Mutating a minibinder against an actinomycete isocitrate lyase/phosphoenolpyruvate mutase family protein

The binder covered a broad surface on this Actinomycetes protein, taking in the strand at its N-terminus, a second strand nearer its C-terminus, and the neighbouring helices and loops. All structures and binding effects described here came from calculation, not experiment.

Target sequence: MGCNLEDSDPATGAMIDPAEQADFVAAVRAAADQAGTGLVINARVDTFIHGSGTPGERLAEALDRGGRYLAAGADCVYPIFAGDPEVIGALAKEMGGPINVLFRPGVPAIRDLAALGVARVSFGPGIHRAAQAFTARMLDAIARGDDPFPPA

Starting binder, 72 residues: VIFAALPPGSRRRIQIWHPVRVVYDDDDDDVDIEIYPMETFDVDVDDDDGGVNVDLLSVSLEVTIIFPKRFR

Predicted starting complex, target first:
Amino acid sequence: MGCNLEDSDPATGAMIDPAEQADFVAAVRAAADQAGTGLVINARVDTFIHGSGTPGERLAEALDRGGRYLAAGADCVYPIFAGDPEVIGALAKEMGGPINVLFRPGVPAIRDLAALGVARVSFGPGIHRAAQAFTARMLDAIARGDDPFPPA
Amino acid sequence: VIFAALPPGSRRRIQIWHPVRVVYDDDDDDVDIEIYPMETFDVDVDDDDGGVNVDLLSVSLEVTIIFPKRFR
């Protein structure tokens, strides 16, 4: 069992104060330990979407936030939308714990992510959407009276 | 448990995932693939009485690749 904890306000997009979010991570860690659940805490860092400043400033803030969340009890840090291989490499080397990268068009190949030191790769809605699109094409073929199954 | 950890007056989007299967686990142990349902919630804790409002936004099937050596 696991969770993603986002560090921005879903209504406004405003970044949550790093210390406040670290306290939340710690509270979740403590509650999970008390319940004996073995909960995996994936602390999502939103600085690449909702942060301010230059790309370098957003990277520095992601490292600061991620370090705080790891110290508070997170198992993994998820700097969403980090896509540049140099940025991903820096995050993997400097975070001080495992990182999760979202795979999407323009992100390095999965083997290259592994070589950069990435611990976890997620796909968001991408695989789910692709499966739905594939199913939709098969349903269209049925509606036409055609064989819905692709060649072997 | 997770939602109760939020302080009064706070609001967060939280995803909860329940790993169901390791789909692709070879002898090498370098790569695991997990498939799991993931629930997305908006959680809002009332300022006044600490009442927790939980809104289930979606359920999706998620795929994740794990590199176990990196995840120590």
């Amino acid at each position: 069992m696991g969770c993603n904890l986002e560090d921005s306000d879903p209504a406004t997009g405003a970044m949550i104060d790093p210390a406040e979010q670290a306290d939340f991570v710690a509270a979740v860690r403590a509650a999970a330990d008390q319940a004996g659940t073995g909960l995996v805490i994936n602390a999502r860092v939103d600085t690449f979407i909702h942060g301010s400043g230059t790309p370098g400033e957003r990277l520095a803030e992601a490292l600061d936030r991620g370090g705080r969340y790891l110290a508070a009890g997170a198992d993994c840090v998820y700097p969403i939308f980090a896509g540049d291989p140099e940025v991903i490499g820096a995050l993997a080397k400097e975070m001080g714990g495992p990182i999760n990268v979202l795979f999407r068009p323009g992100v390095p190949a999965i083997r290259d992510l592994a070589a950069l030191g990435v611990a976890r790769v997620s796909f968001g809605p991408g695989i789910h959407r692709a499966a739905q699109a594939f199913t939709a094409r098969m349903l269209d073929a049925i509606a036409r009276g055609d064989d819905p199954f692709p060649p072997a | 448990v997770i939602f109760a950890a939020l302080p009064p007056g706070s609001r967060r989007r939280i995803q909860i995932w329940h790993p169901v299967r390791v789909v692709y686990d070879d002898d090498d142990d370098d790569v695991d693939i997990e498939i799991y349902p993931m629930e997305t919630f908006d959680v809002d804790v009332d300022d006044d009485d600490g009442g927790v409002n939980v809104d289930l936004l979606s359920v999706s099937l998620e795929v994740t690749i794990i590199f176990p050596k990196r995840f120590r």

The binder's first strand paired with target Gly2 and Asn4, while its fourth strand and the following loop paired with target Val121 and Ala119. Its N-terminal loop lay against the target helix bearing Phe24 and Val28. Each mutant was compared with the baseline, the best design up to that point. Mutations always refer to the binder.

1. R13P/Y36L/F71I. Arg13 had touched target Glu6 and Pro10, Tyr36 had hydrogen-bonded to target Arg120, and Phe71 had rested on target Cys76, Pro98 and Ala119. Predicted affinity fell sharply, and the binder could not be placed reliably. Proline lacks an amide hydrogen and may have disrupted the first strand, though it was not tested alone.

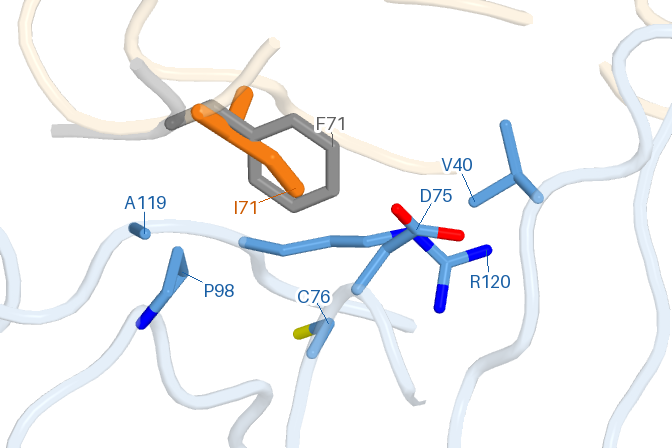
F71I near target Cys76, Pro98 and Ala119, with the old side chain gray, the new one orange and target residues blue. These views use one predicted model apiece and draw its polar contacts as dashes; the text counts only contacts that most of the models share.

2. L6I/E62M/R70E. Leu6 had contacted target Phe24, Glu62 had met target Gly124, and Arg70 had hydrogen-bonded to the backbone of target Ala114. The mutant came out behind in the prediction, with its position uncertain. One possible cause is that glutamate cannot donate a hydrogen bond to a backbone carbonyl as arginine can.

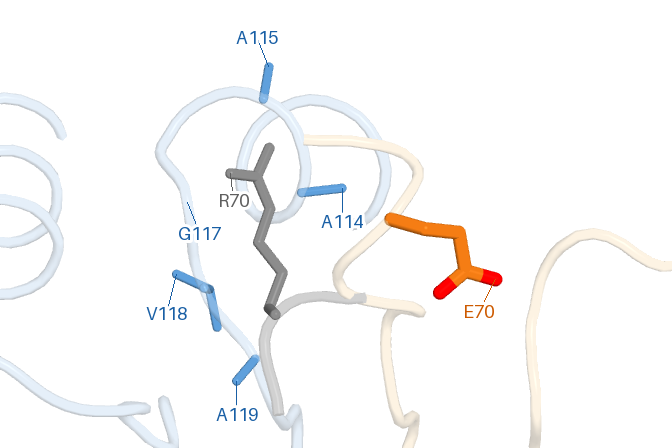
R70E near target Ala114, Gly117 and Ala119, with the mutant laid onto the earlier design's pose.

3. E62I/V63A/F67K. Glu62 had adjoined target Gly124, Val63 had covered target Phe123 and Ile127, and Phe67 had lain against target Ala114 and Ala119. Computed binding went down, and no dependable pose emerged. Shrinking one hydrophobic side chain and making another charged probably suited this nonpolar surface poorly.

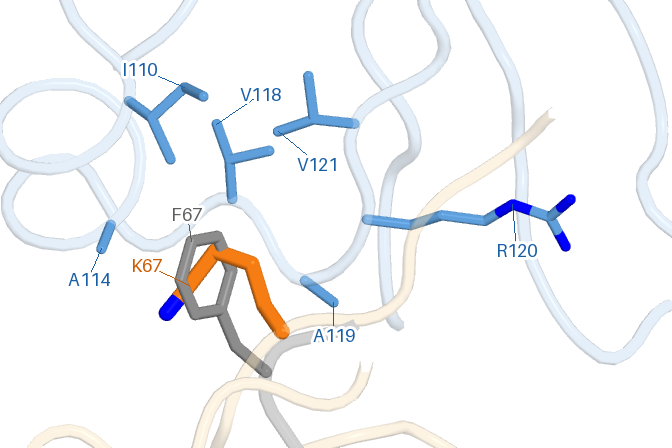
F67K beside target Ile110, Ala114 and Ala119.

4. F67W. Besides touching target Ala114 and Ala119, Phe67 had formed a backbone hydrogen bond with the latter. Predicted affinity rose, and this mutant became the baseline. Trp67 kept those interactions and also reached target Ile110 and Val121, suggesting that the larger ring filled the hydrophobic patch better. Nearby, binder Arg70 gained a hydrogen bond to the backbone of target Val118.

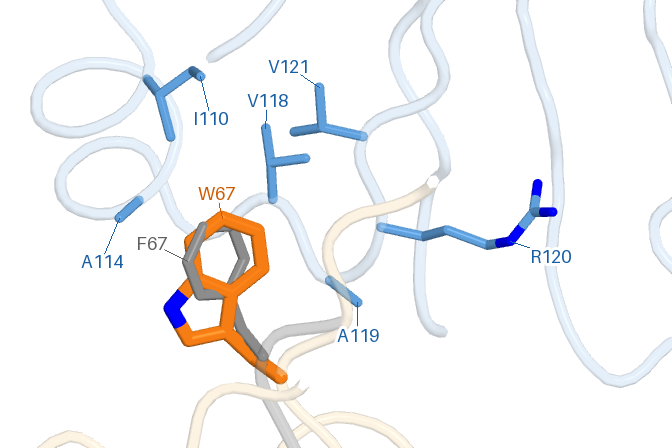
F67W among target Ile110, Ala114, Ala119 and Val121.

5. R12N/D42N/L61Y. On the target, Arg12 had touched Ile16, formed a salt bridge with Glu20 and hydrogen-bonded to Gln21. Asp42 had contacted target Pro10, and the Leu61 backbone had bonded to target His128. The result was a predicted loss. Asn12 met only target Phe24, while Asn42 and Tyr61 merely grazed their former partners. The missing salt bridge was a plausible contributor.

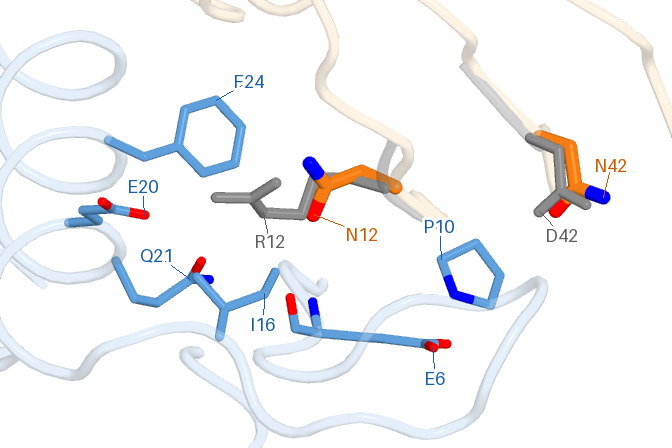
R12N and D42N near target Pro10, Ile16, Glu20 and Gln21.

6. A5Q/I65F/F71L. Ala5 had faced target Phe24 and Ala27, Ile65 target Ile110 and Phe123, and Phe71 target Cys76, Pro98, Ala119 and Arg120. Computed binding was essentially unchanged, and the baseline stayed. Gln5 extended to target Val28 and Ala31, Phe65 kept the same partners, and Leu71 held only Pro98 and Ala119. Either each change was tolerated or their effects cancelled.

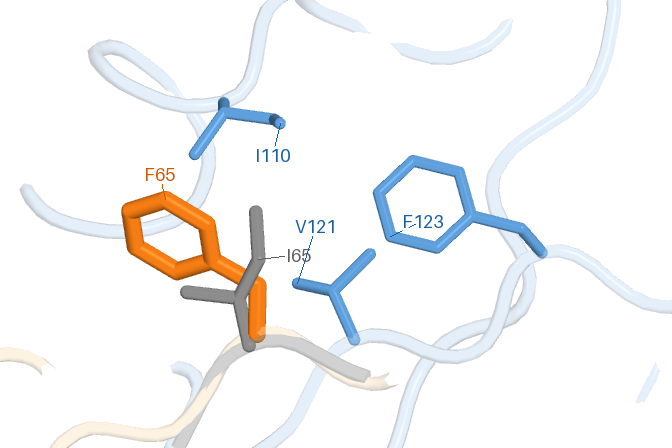
I65F beside target Ile110, Val121 and Phe123.

7. Y36F/I66M/F71I. In this baseline Tyr36 had only brushed target Arg120, Ile66 had rested against it, and Phe71 had spanned target Cys76, Pro98, Ala119 and Arg120. The mutant came out level in the prediction and was not kept. Phe36 and Met66 made marginal contact, and Ile71 retained just Ala119. The ring at 71 thus seemed dispensable, making F71I a less likely cause of the first mutant's result.

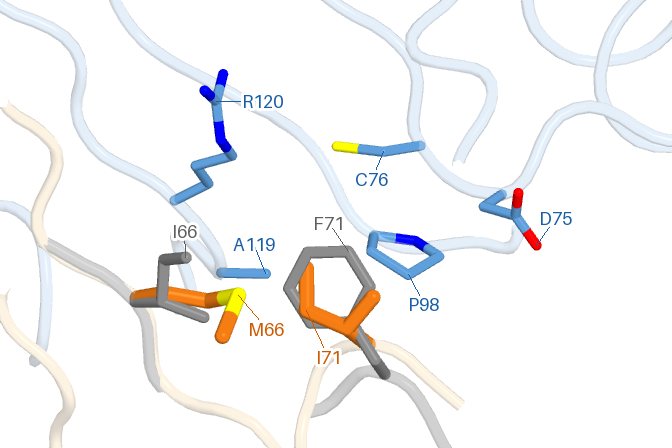
F71I and I66M near target Pro98, Ala119 and Arg120.

8. I2M/L61T/R70E. Ile2 had contacted target Val28 and Leu39, the Leu61 backbone had bonded to target His128, and Arg70 had bonded to the backbone of target Ala114 and Val118. Predicted affinity fell. Met2 lost Leu39, Thr61 lost the hydrogen bond, and Glu70 made no lasting contact. This supported the idea that the target loop prefers a hydrogen-bond donor at 70, although all three sites had lost contacts.

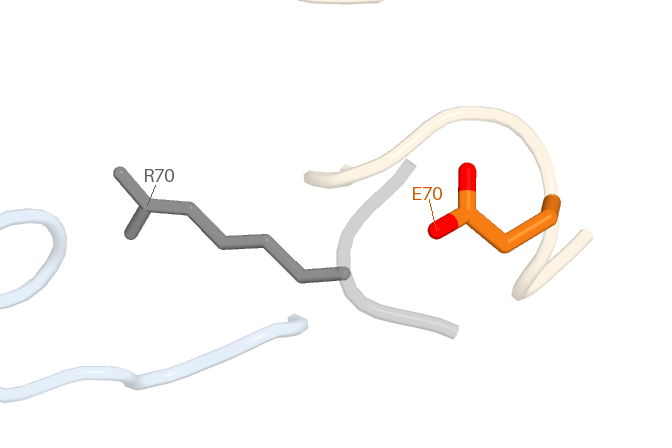
R70E with the old binder laid onto the new pose and no target residue close enough to draw.

9. R12M/Q15N/L61Y. Arg12 had engaged target Ile16, Glu20 and Gln21, Gln15 had hydrogen-bonded to target Asn4, and the Leu61 backbone had bonded to target His128. A large predicted loss followed, with no trustworthy placement. Methionine cannot form a salt bridge, and the shorter asparagine may have struggled to reach Asn4.

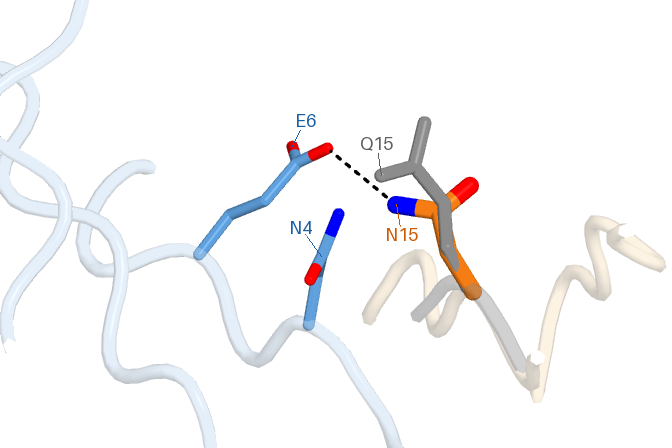
Q15N beside target Asn4 and Glu6.

10. R12Q/M38W/R70I. Arg12 had paired with target Glu20, Met38 had skimmed target Asn4, and Arg70 had bonded to the backbone of target Ala114 and Val118. The mutant came out far behind in the prediction, and its pose was unresolved. Removing both arginines probably loosened separate parts of the interface, though the bulky Trp38 could also have interfered.

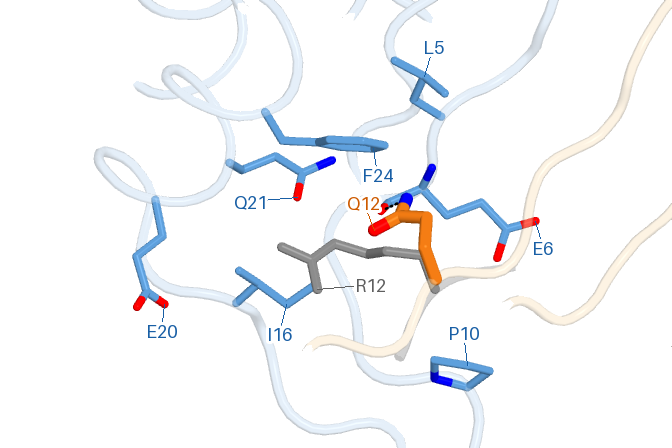
R12Q near target Ile16, Glu20 and Gln21.

11. L6G/R12W/I65R. Leu6 had leaned on target Phe24, Arg12 had engaged target Ile16, Glu20 and Gln21, and Ile65 had touched target Ile110 and Phe123. Computed binding dropped. Gly6 hardly reached Phe24, Trp12 contacted that ring in place of the old partners, and Arg65 lost Phe123. Binder Arg11 also lost its salt bridge with target Asp9. Both hydrophobic cover and charge pairing appeared to suffer.

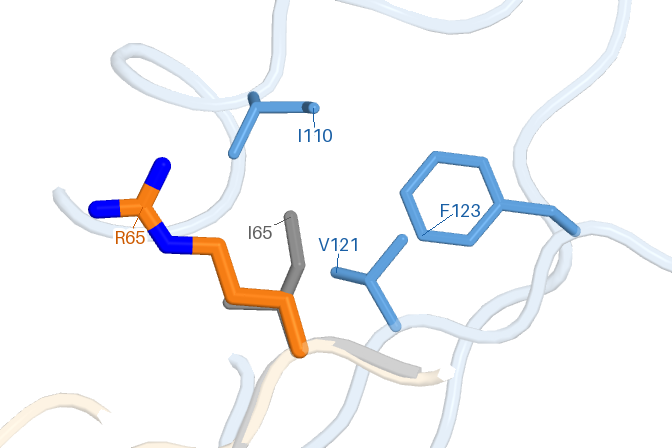
I65R beside target Ile110, Val121 and Phe123.

12. T64F/I65Y/W67I. Thr64 had contacted target Arg120 and Ser122, Ile65 target Ile110 and Phe123, and Trp67 target Ile110, Ala114, Ala119 and Val121. This was a predicted loss. Phe64 and Tyr65 kept the same partners, but Ile67 lost Ile110 while picking up target Val118, and binder Arg70 lost its bond to Ala114. Given the result with F67W alone, removing the indole was a likely contributor.

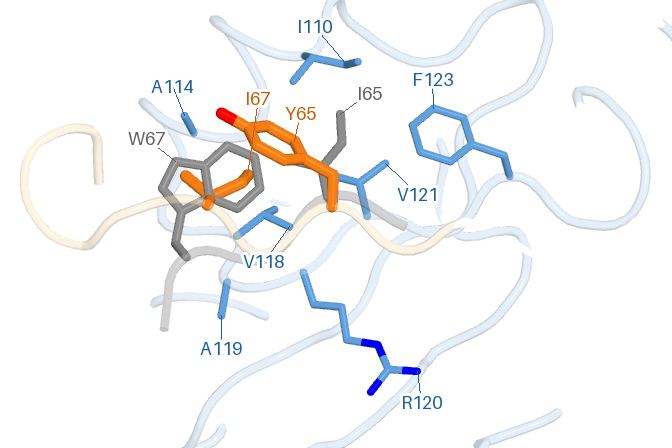
W67I and I65Y near target Ile110, Ala114, Val121 and Phe123.

13. S60T/T64A/I65V. Ser60 had touched target His128, Thr64 target Arg120 and Ser122, and Ile65 target Ile110 and Phe123. The mutant came out ahead in the prediction, and all three mutations were carried forward. Thr60 still met His128, Ala64 kept only Arg120, and Val65 gave up Ile110 but retained Phe123 and the backbone bond to target Val121. Binder His18 and Glu62 picked up target Met1 and Gly124, respectively. The smaller side chains may have let the strand settle better, but the contacts gave no clear explanation.

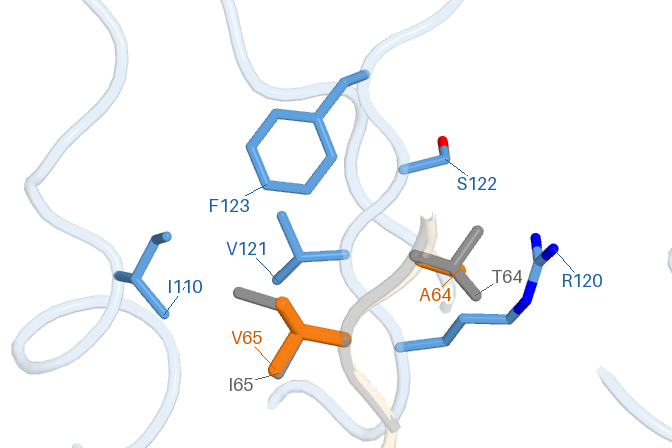
I65V and T64A near target Arg120, Val121, Ser122 and Phe123.

14. I2M/A5V/R12E. Ile2 had contacted target Cys3, Val28 and Leu39, Ala5 target Phe24, Ala27 and Val28, and Arg12 target Ile16, Glu20 and Gln21. Predicted affinity went down. Met2 kept only Val28, Val5 lost it, and Glu12 touched only Phe24. Putting an acid where arginine had paired with Glu20 was probably unfavourable, as was the thinner contact with the helix.

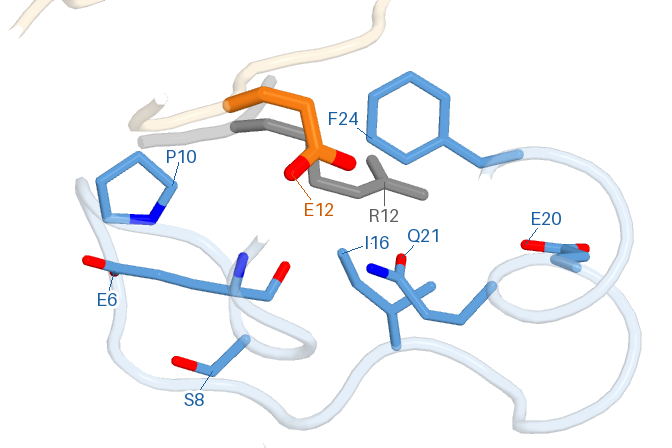
R12E near target Glu20, Gln21 and Phe24.

15. R11K/T60D/F71L. Arg11 had formed a salt bridge with target Asp9 and touched Pro10 and Ala11 beside it. Thr60 had met target His128, and Phe71 target Cys76, Pro98 and Ala119. Computed binding declined. Lys11 kept only Pro10 and Asp60 scarcely reached His128, whereas Leu71 kept its partners. That pointed to positions 11 and 60, and suggested that positive charge alone did not secure the bridge to Asp9.

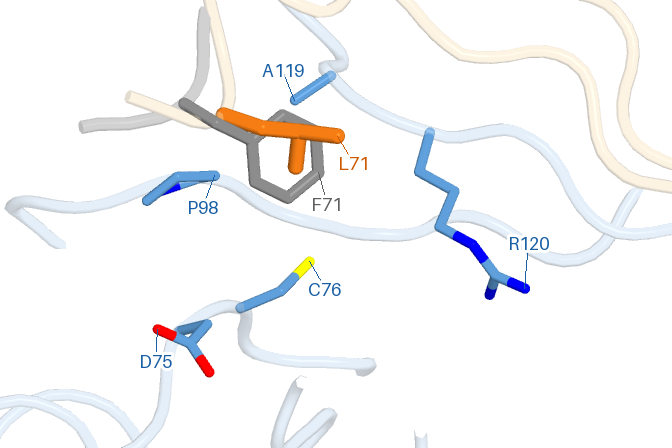
F71L beside target Cys76, Pro98 and Ala119.

16. V1M/L6V/D32V. Val1 had grazed target Ala31, Leu6 had contacted target Phe24, and Asp32 had made no persistent contact with the target. The outcome was a large predicted gain, and this mutant became the baseline. Val6 still touched Phe24, while neither Met1 nor Val32 held on to the target, so the contacts did not explain it. Valine favours strands and might have steadied the binder's third strand at 32, but no mutation was tested separately.

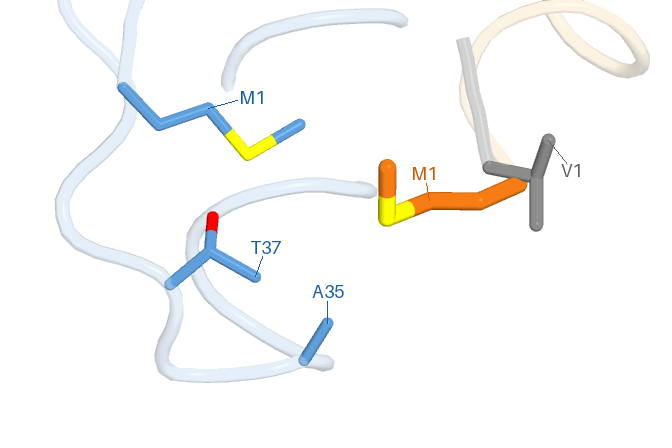
V1M near target Met1, Ala35 and Thr37.

17. W17F/V23L/D49T. Trp17 had lain against target Met1, Gly2, Cys3, Val40 and Arg120 and hydrogen-bonded to target Asn4, while Val23 and Asp49 had no regular target partners. Predicted affinity held about steady, and the mutant was not adopted. Phe17 kept only Gly2 and Cys3, including the backbone bond to Gly2, and Leu23 and Thr49 remained unengaged. Strand pairing may have mattered more here than the indole's reach.

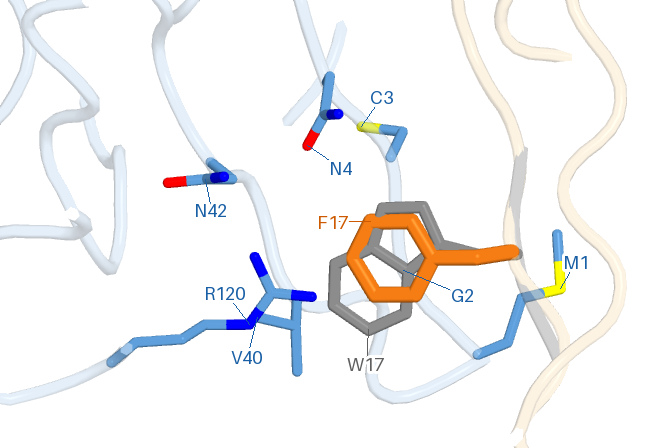
W17F near target Gly2, Cys3, Asn4 and Val40.

The best design was the sixteenth mutant, which combined V1M/L6V/D32V/S60T/T64A/I65V/F67W. Its predicted binding was far above that of the start, and its interface was modelled with confidence.

Final binder: MIFAAVPPGSRRRIQIWHPVRVVYDDDDDDVVIEIYPMETFDVDVDDDDGGVNVDLLSVTLEVAVIWPKRFR

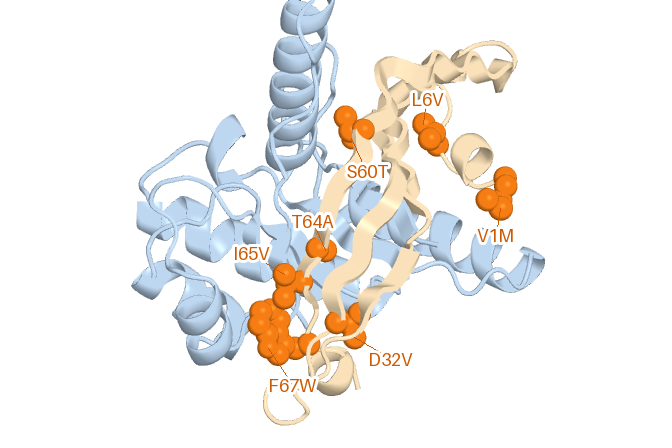
The final complex, with the target pale blue, the binder pale orange and side chains that differ from the start shown as orange spheres.

Against this target, the predictions favoured backbone pairing along both strands: binder positions 13, 15 and 17 with target Glu6, Asn4 and Gly2, and positions 65 and 67 with target Val121 and Ala119. The clearest side-chain preference was tryptophan at 67, covering target Ile110, Ala114, Ala119 and Val121. The best design also used compact nonpolar residues, with Ile2, Ala5 and Val6 on the target's Phe24 helix and Val63 and Val65 on target Phe123. Smaller hydrophobic residues appeared acceptable at binder positions 17 and 71.

The predictions also favoured binder arginines at 11 for target Asp9, at 12 for target Glu20 and Gln21, and at 70 for the backbone of target Ala114 and Val118. Every mutant that replaced one came out behind in the prediction, though always alongside other mutations. With the same caveat, the changes to avoid were acids at 12 or 70, charged residues at 65 or 67, and proline in the first strand.